# Designing a minibinder against CbpM

The site on CbpM, a chaperone modulatory protein from Rhodopseudomonas, mixes two kinds of chemistry. Its helices expose methionine, leucine and isoleucine side chains, while acidic residues, glutamines and bare loop backbone lie among and around them. A binder has to cover the greasy surface without leaving the polar groups short of partners.

Target sequence: MSGSDDVMQVWLDVGLDGSVTLPAACLAAAQLEPGGRVMVRVVDGVVQILSHMTLAMEIQRMIEKGIDPGPVLKDLPGVDGLIVERRLEFLREKPEFGAQHHAAE

Starting design, a 90-residue minibinder: SKKKLKELLNELEKEAKKVVGEEEYNKYFGKMIKYIKKQSDPEKIKLVLEALAIVFDGLYVRYRYKGADEKILKKLKELSEKTKEFIKEQ

A model of the two together, with the target as the first chain:
Amino acid sequence: MSGSDDVMQVWLDVGLDGSVTLPAACLAAAQLEPGGRVMVRVVDGVVQILSHMTLAMEIQRMIEKGIDPGPVLKDLPGVDGLIVERRLEFLREKPEFGAQHHAAE
Amino acid sequence: SKKKLKELLNELEKEAKKVVGEEEYNKYFGKMIKYIKKQSDPEKIKLVLEALAIVFDGLYVRYRYKGADEKILKKLKELSEKTKEFIKEQ
Repeated sequence: MSGSDDVMQVWLDVGLDGSVTLPAACLAAAQLEPGGRVMVRVVDGVVQILSHMTLAMEIQRMIEKGIDPGPVLKDLPGVDGLIVERRLEFLREKPEFGAQHHAAE
Repeated sequence: SKKKLKELLNELEKEAKKVVGEEEYNKYFGKMIKYIKKQSDPEKIKLVLEALAIVFDGLYVRYRYKGADEKILKKLKELSEKTKEFIKEQ
């Protein structure tokens, strides 16, 4: 029994547009569906990528253990809100990309 | 109202079990449904109902990826929308 044998680790390049391509093995291990939507959250400098179903299981486990899920649910941002905020921050740091994108006719 | 909430939860339980079966119902929904049934705080009820709507949307994506019949996909979307509509009326 070894924790390190259960850990998936891979080096990926972050694109200049901020993109990262997750290998199929990462999708399978994290129960992410191709073509699906993910929730992205940043905790202590670590990017976490979650499916809706993984979030559901997290809430189910809290309830099963008698932990009130209210505080966790109240603090969770909507998926669209988090994604939109990061997209706006990216555009502000590179205004020439934003201007060209808008003027694309 | 408590009566409309009970009716909603009974419908969600029944229809979700039909779509995903009892095992997946218990995995994704069962404890949240029971939590709402025992909860009296309206804000906590609303938050967990919002989580349920999110789970139905996630199941929609999963079943679409698996090539599920359009009838199943429509039902999952309906369950999400009914839950969201109930939340807005509160």

All structures and binding outcomes described here are computed, and none comes from an assay. Each candidate is built from the incumbent, the best design so far, and compared with it. Substitutions are always in the binder, which meets the target through its helices 2 and 3.

## The methionine surface and the loop around P34

The first candidate is K27→F, in helix 2, where the lysine rests against the target's M57. Predicted affinity is lower. The phenylalanine keeps the M57 contact, and its backbone forms a hydrogen bond to the target's Q60, so the contacts do not explain the decline.

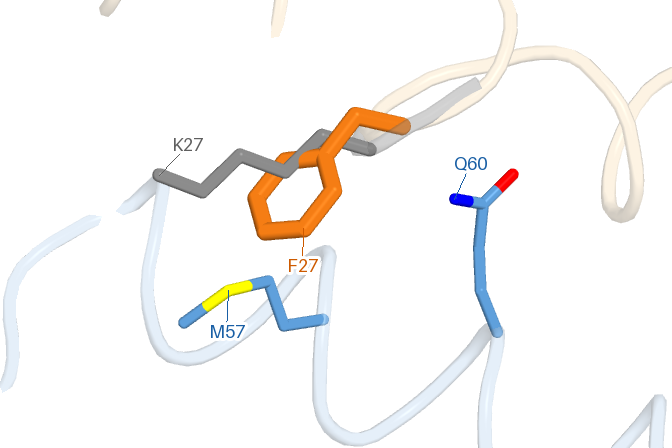
K27→F beside the target's M57 and Q60, with the old side chain in gray, the new one in orange and target residues in blue. Throughout, dashed lines are the polar contacts of just the one model drawn; the text follows the consensus of the predictions, so the two can differ.

Y65→E replaces a helix 3 tyrosine that leans on P34 in a target loop. Predicted binding is essentially unchanged, and the starting design remains the incumbent. The glutamate only grazes P34, while the backbone of the binder's G58 gains a hydrogen bond to the target's H52. The aromatic ring appears dispensable.

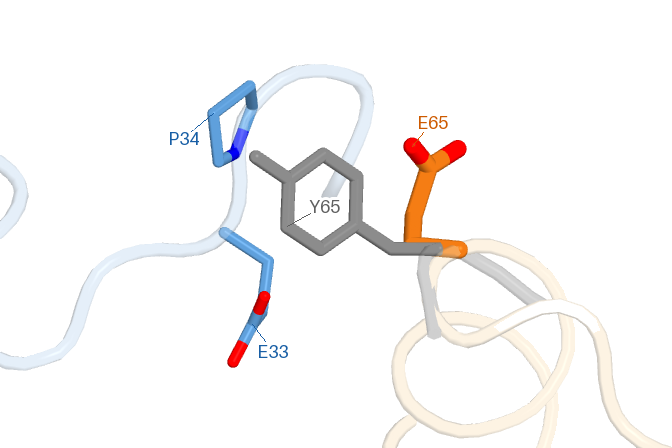
Y65→E with the target's E33 and P34.

The next candidate combines Y28→I and I54→S. The tyrosine covers the target's M53 and M57, and the isoleucine touches its H52. The pair is disfavored by the calculation, which cannot place the binder with confidence. Less cover for the two methionines is a plausible cause, but there are no reliable contacts to inspect, and the two effects cannot be separated.

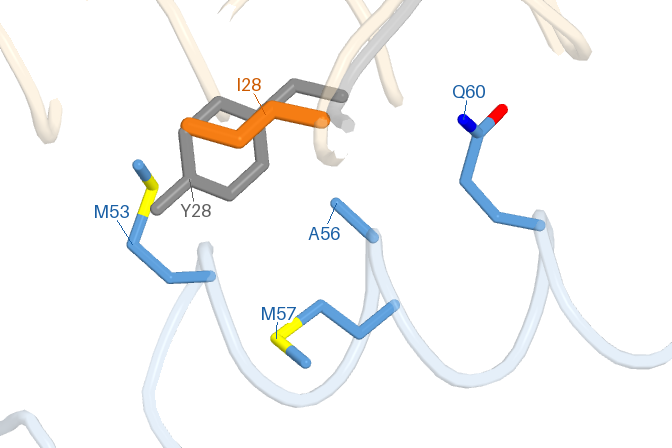
Y28→I with the target's M53, A56, M57 and Q60.

Y65→N is another replacement for the tyrosine that lies against the target's P34. Predicted affinity is higher, and this candidate becomes the incumbent. The asparagine hydrogen-bonds to the target's E33 and to the backbone of P34. The binder's V61 also reaches E33, and the G58 bond to H52 appears here too. An amide can donate hydrogen bonds to a carboxylate and a backbone carbonyl, which a charged glutamate cannot, and this probably explains why only asparagine gains over tyrosine.

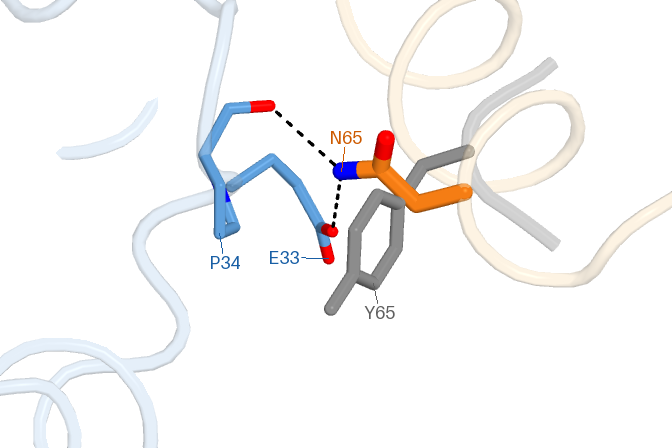
Y65→N with the target's E33 and P34.

V55→I and N65→K come together. The valine contacts the target's M53 and A56, and the asparagine makes the loop hydrogen bonds just described. The combination is predicted to impair binding. I55 keeps only A56, and K65 merely brushes the target's G35. The binder's I54 picks up L76, but its V61 leaves E33 and G36, and its K44 loses a salt bridge to the target's D68. Giving up the asparagine's bonds is a likely cost, though either substitution may contribute.

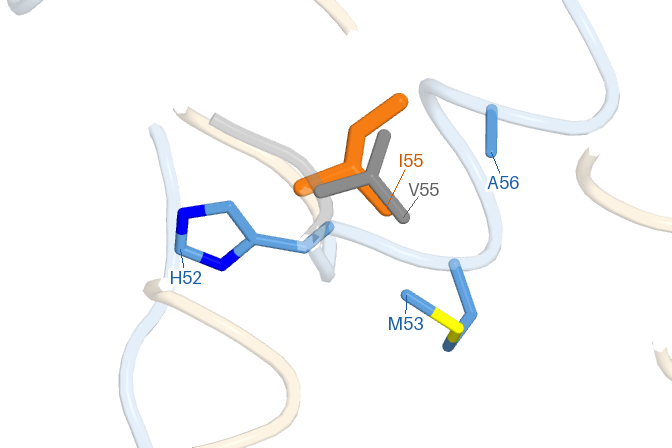
V55→I with the target's H52, M53 and A56, the old binder laid onto the new pose.

## The helical face from L55 to L76

F29→L alters a helix 2 residue that has only slight contact with the target's Q60. It is predicted to be harmless, but with no gain it is not kept. Leucine is just as distant from Q60, suggesting that this side chain does little directly at the interface.

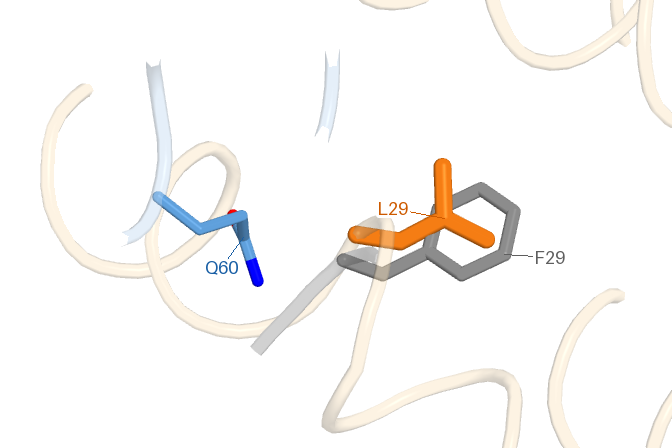
F29→L near the target's Q60.

M32→F changes a methionine that fits against the target's A56, I59, Q60 and I63 and bonds to Q60 through its backbone. Predicted binding is sharply reduced. The phenylalanine touches the same residues but loses the hydrogen bond. The binder's K27 gains a backbone bond to Q60, while its N26 loses one, its K31 leaves I63 and its V55 leaves A56. The rigid ring seems too bulky for this spot and probably displaces its neighbors.

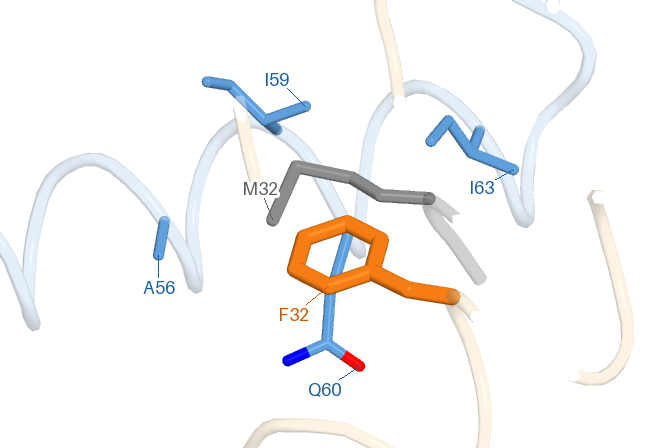
M32→F among the target's A56, I59, Q60 and I63.

A51→F enlarges a helix 3 alanine whose only partner is the target's L73. The substitution is favored by the calculation and is carried forward. The ring now reaches L55, A56, I59, L73 and L76 on the target, apparently filling a hydrophobic hollow that alanine leaves empty. Elsewhere in the binder, V48 meets L73, the K27 backbone bonds to Q60 and R62 bonds to the backbone of Q31. These gains evidently outweigh the loss of the I54 backbone bond to H52 and the V61 contact with E33.

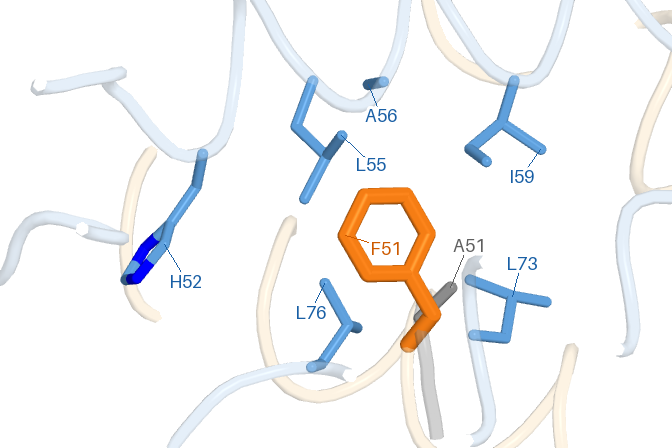
A51→F with the target's H52, L55, A56, I59, L73 and L76.

## The acidic residues and their surroundings

K31→E reverses the charge of a residue that lies along the target's Q60, I63 and E64 and bonds to Q60 through its backbone. Predicted affinity stays about level, so the lysine remains. Glutamate retains all these contacts, although it puts a negative charge near E64 and the binder's K27 loses its bond to Q60. The position probably works through its backbone and aliphatic stem more than its charge.

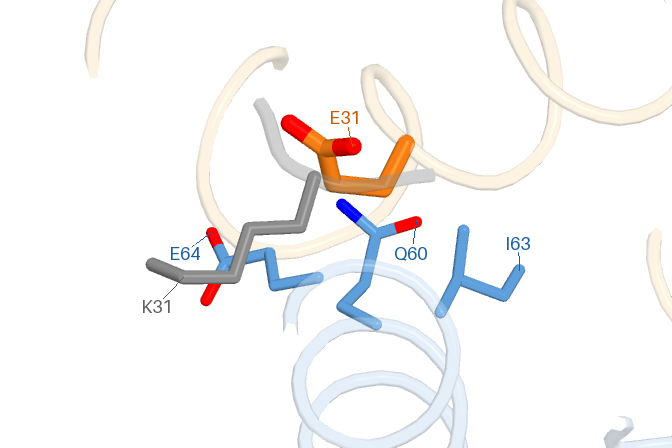
K31→E beside the target's Q60, I63 and E64.

K44→Q removes the helix 3 lysine that forms a salt bridge with the target's D68. The calculation has no clear preference, and the incumbent stands. Glutamine only skims D68 and G70. Other contacts shuffle: the binder's Y28 gains A56, I54 and V61 recover the interactions they had lost, L47 leaves G70 and V55 leaves M53. The salt bridge may be worth little, or these shifts may offset its loss.

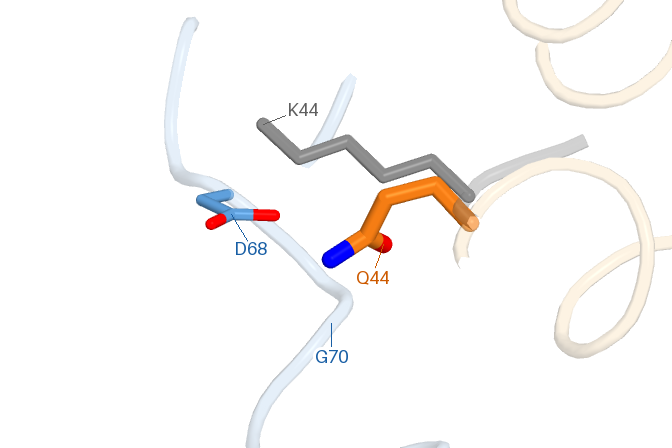
K44→Q near the target's D68 and G70.

R62→W replaces an arginine that lies against the target's E33 and M53, forms a salt bridge with E33 and hydrogen-bonds to the backbone of Q31. This is predicted to be harmful. Tryptophan retains only a packing contact with E33, and the binder also loses the K27 bond to Q60 and the V55 contact with M53. Arginine likely suits this spot because its stem can cover the methionine while its charged tip satisfies the loop.

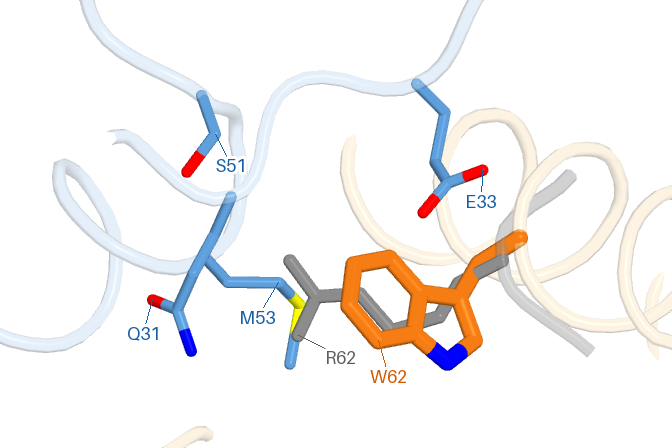
R62→W with the target's Q31, E33, S51 and M53.

## Around H52, M53 and Q60

G58→L adds a side chain where helix 3 passes the target's H52 with minimal contact. Predicted binding is reduced. Leucine does settle against H52, but the binder's R62 loses its bond to the backbone of Q31. The added bulk may crowd the arginine, one helical turn away.

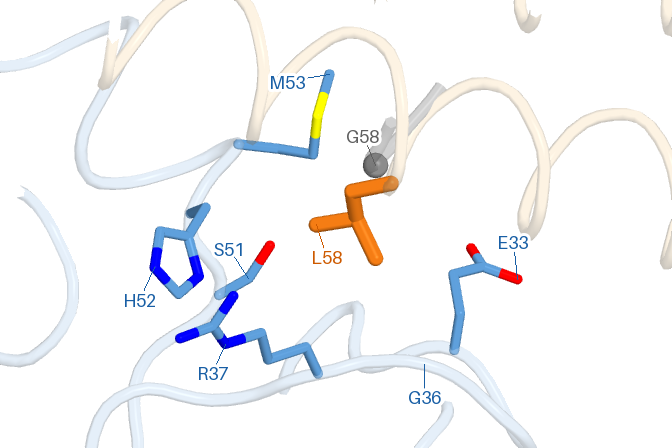
G58→L with the target's E33, G36, S51, H52 and M53.

F29→W puts a larger ring in place of the phenylalanine that hardly reaches the target's Q60. The calculation disfavors it. Tryptophan extends to the target's M53, and the binder's R62 loses its own contact there. Since the smaller leucine is tolerated, the trouble is probably size, with the indole intruding on occupied surface.

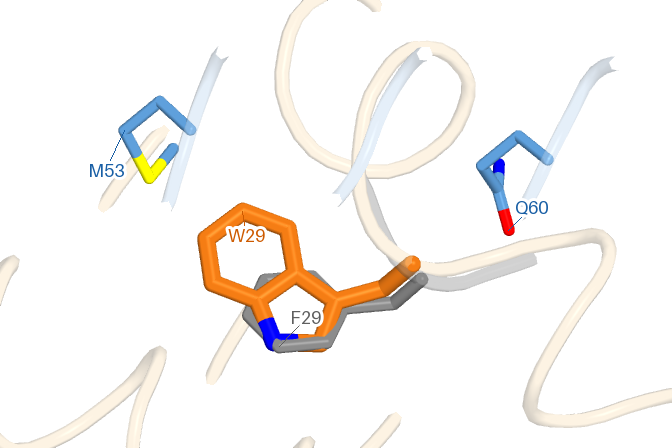
F29→W with the target's M53 and Q60.

V55→I is next paired with V61→K. In the incumbent, these valines touch the target's M53 and G36, respectively. Predicted affinity is lower. I55 contacts both M53 and A56, while K61 trades G36 for a hydrogen bond to the backbone of G35, and the binder's K27 loses its bond to Q60. Both candidates containing V55→I are disfavored, but neither tests it alone.

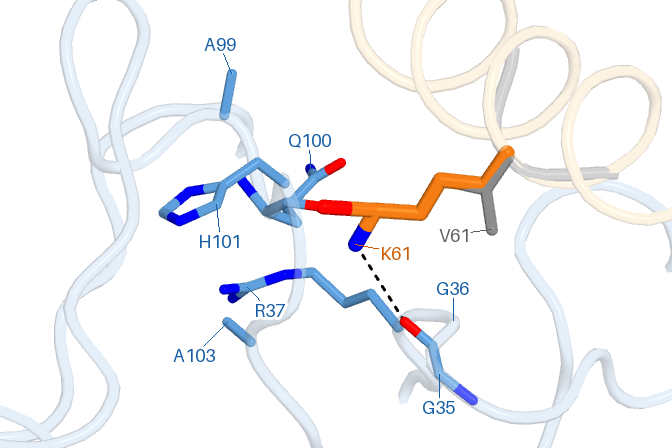
V61→K near the target's G35, G36 and R37, the old binder laid onto the new pose.

G30→S changes a helix 2 glycine on the fringe of the target's Q60. Predicted binding is about the same, and the substitution is not adopted. Serine engages Q60 no more than glycine does, so a small side chain here appears to make little difference.

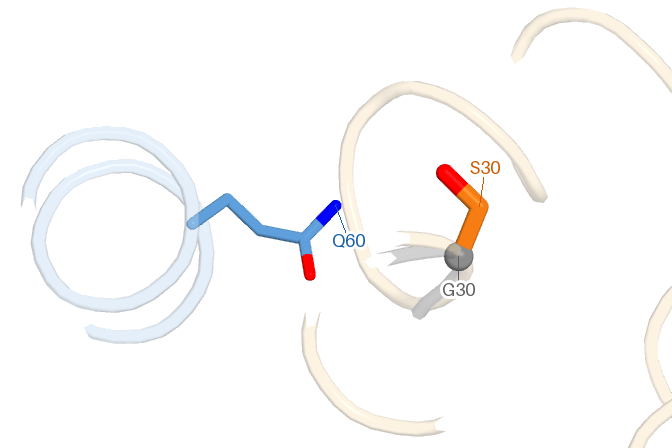
G30→S near the target's Q60.

G30→H and F51→S change that same glycine near Q60 along with the phenylalanine seated among the target's L55, A56, I59, L73 and L76. Together they are predicted to impair binding. The H30 backbone bonds to Q60 and the binder's I54 backbone bonds to H52, but S51 scarcely reaches I59 and L73. The binder's M32, L47 and V55 also lose I63, G70 and M53, respectively. Emptying the hollow is the likelier cause, given the predicted gain from A51→F alone, although the histidine cannot be excluded.

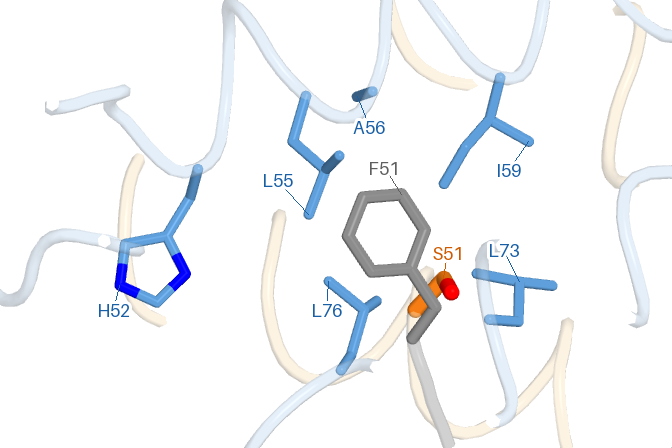
F51→S with the target's H52, L55, A56, I59, L73 and L76.

M32→I is combined with I54→S. The methionine contacts the target's A56, I59, Q60 and I63, with a backbone bond to Q60, and the isoleucine lies against H52. Predicted binding is improved, making this the new incumbent. I32 keeps I59, Q60 and the backbone bond, and S54 still touches H52. The binder's Y28 gains A56, Y35 bonds to D68 and V61 reaches E33, while K31 leaves I63, L47 leaves G70 and V55 leaves M53. Smaller side chains may let the helices settle better, but neither substitution can be credited alone. Serine's acceptability here also hints that Y28→I was the problem in the earlier pair.

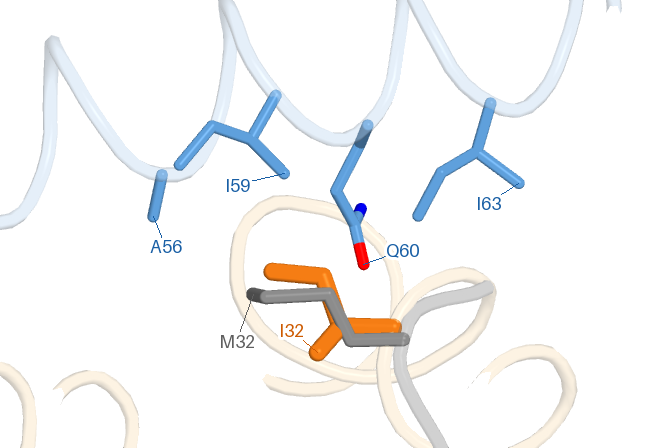
M32→I among the target's A56, I59, Q60 and I63.

## What the interface asks of a binder

The best design carries M32→I, A51→F, I54→S and Y65→N. Its predicted affinity is far higher than that of the starting design, and its interface is modelled with confidence.

Final sequence: SKKKLKELLNELEKEAKKVVGEEEYNKYFGKIIKYIKKQSDPEKIKLVLEFLASVFDGLYVRYRNKGADEKILKKLKELSEKTKEFIKEQ

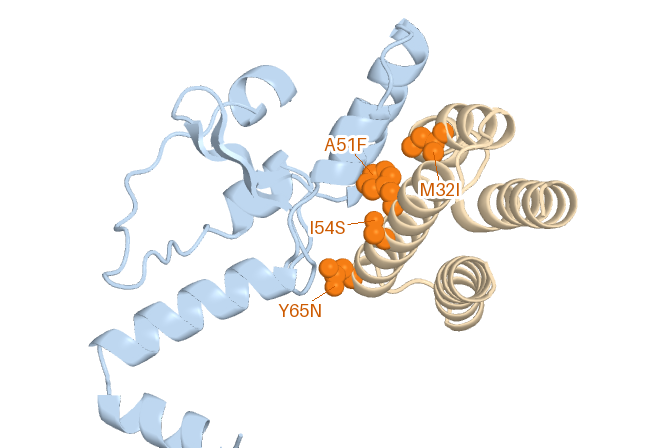
The final complex, with the target in pale blue, the binder in pale orange and the side chains that differ from the start as orange spheres.

On the target's helices, the predictions favor a large hydrophobic side chain at binder position 51, where phenylalanine fills the hollow between L55, A56, I59, L73 and L76. Position 32, against I59 and Q60, is better served by methionine or isoleucine than by phenylalanine. The backbone of helix 2 stays close enough to hydrogen-bond with Q60, and the binder's K27 and Y28 cover the target's M57 and M53, though the evidence for tyrosine is indirect.

At the target's Q31–P34 loop, the predictions favor hydrogen-bond donors: arginine at binder position 62 and asparagine at 65, both engaging E33 and the nearby backbone. The positive charges at binder positions 31 and 44 appear optional, and serine is acceptable at 54, at least alongside I32.

The calculation disfavors phenylalanine at binder positions 27 and 32, tryptophan at 29 and 62, and leucine at 58. It also gives no reason to replace the valines at 55 and 61. Added bulk is predicted to help where the target offers an empty hydrophobic space, and elsewhere it tends to cost existing contacts.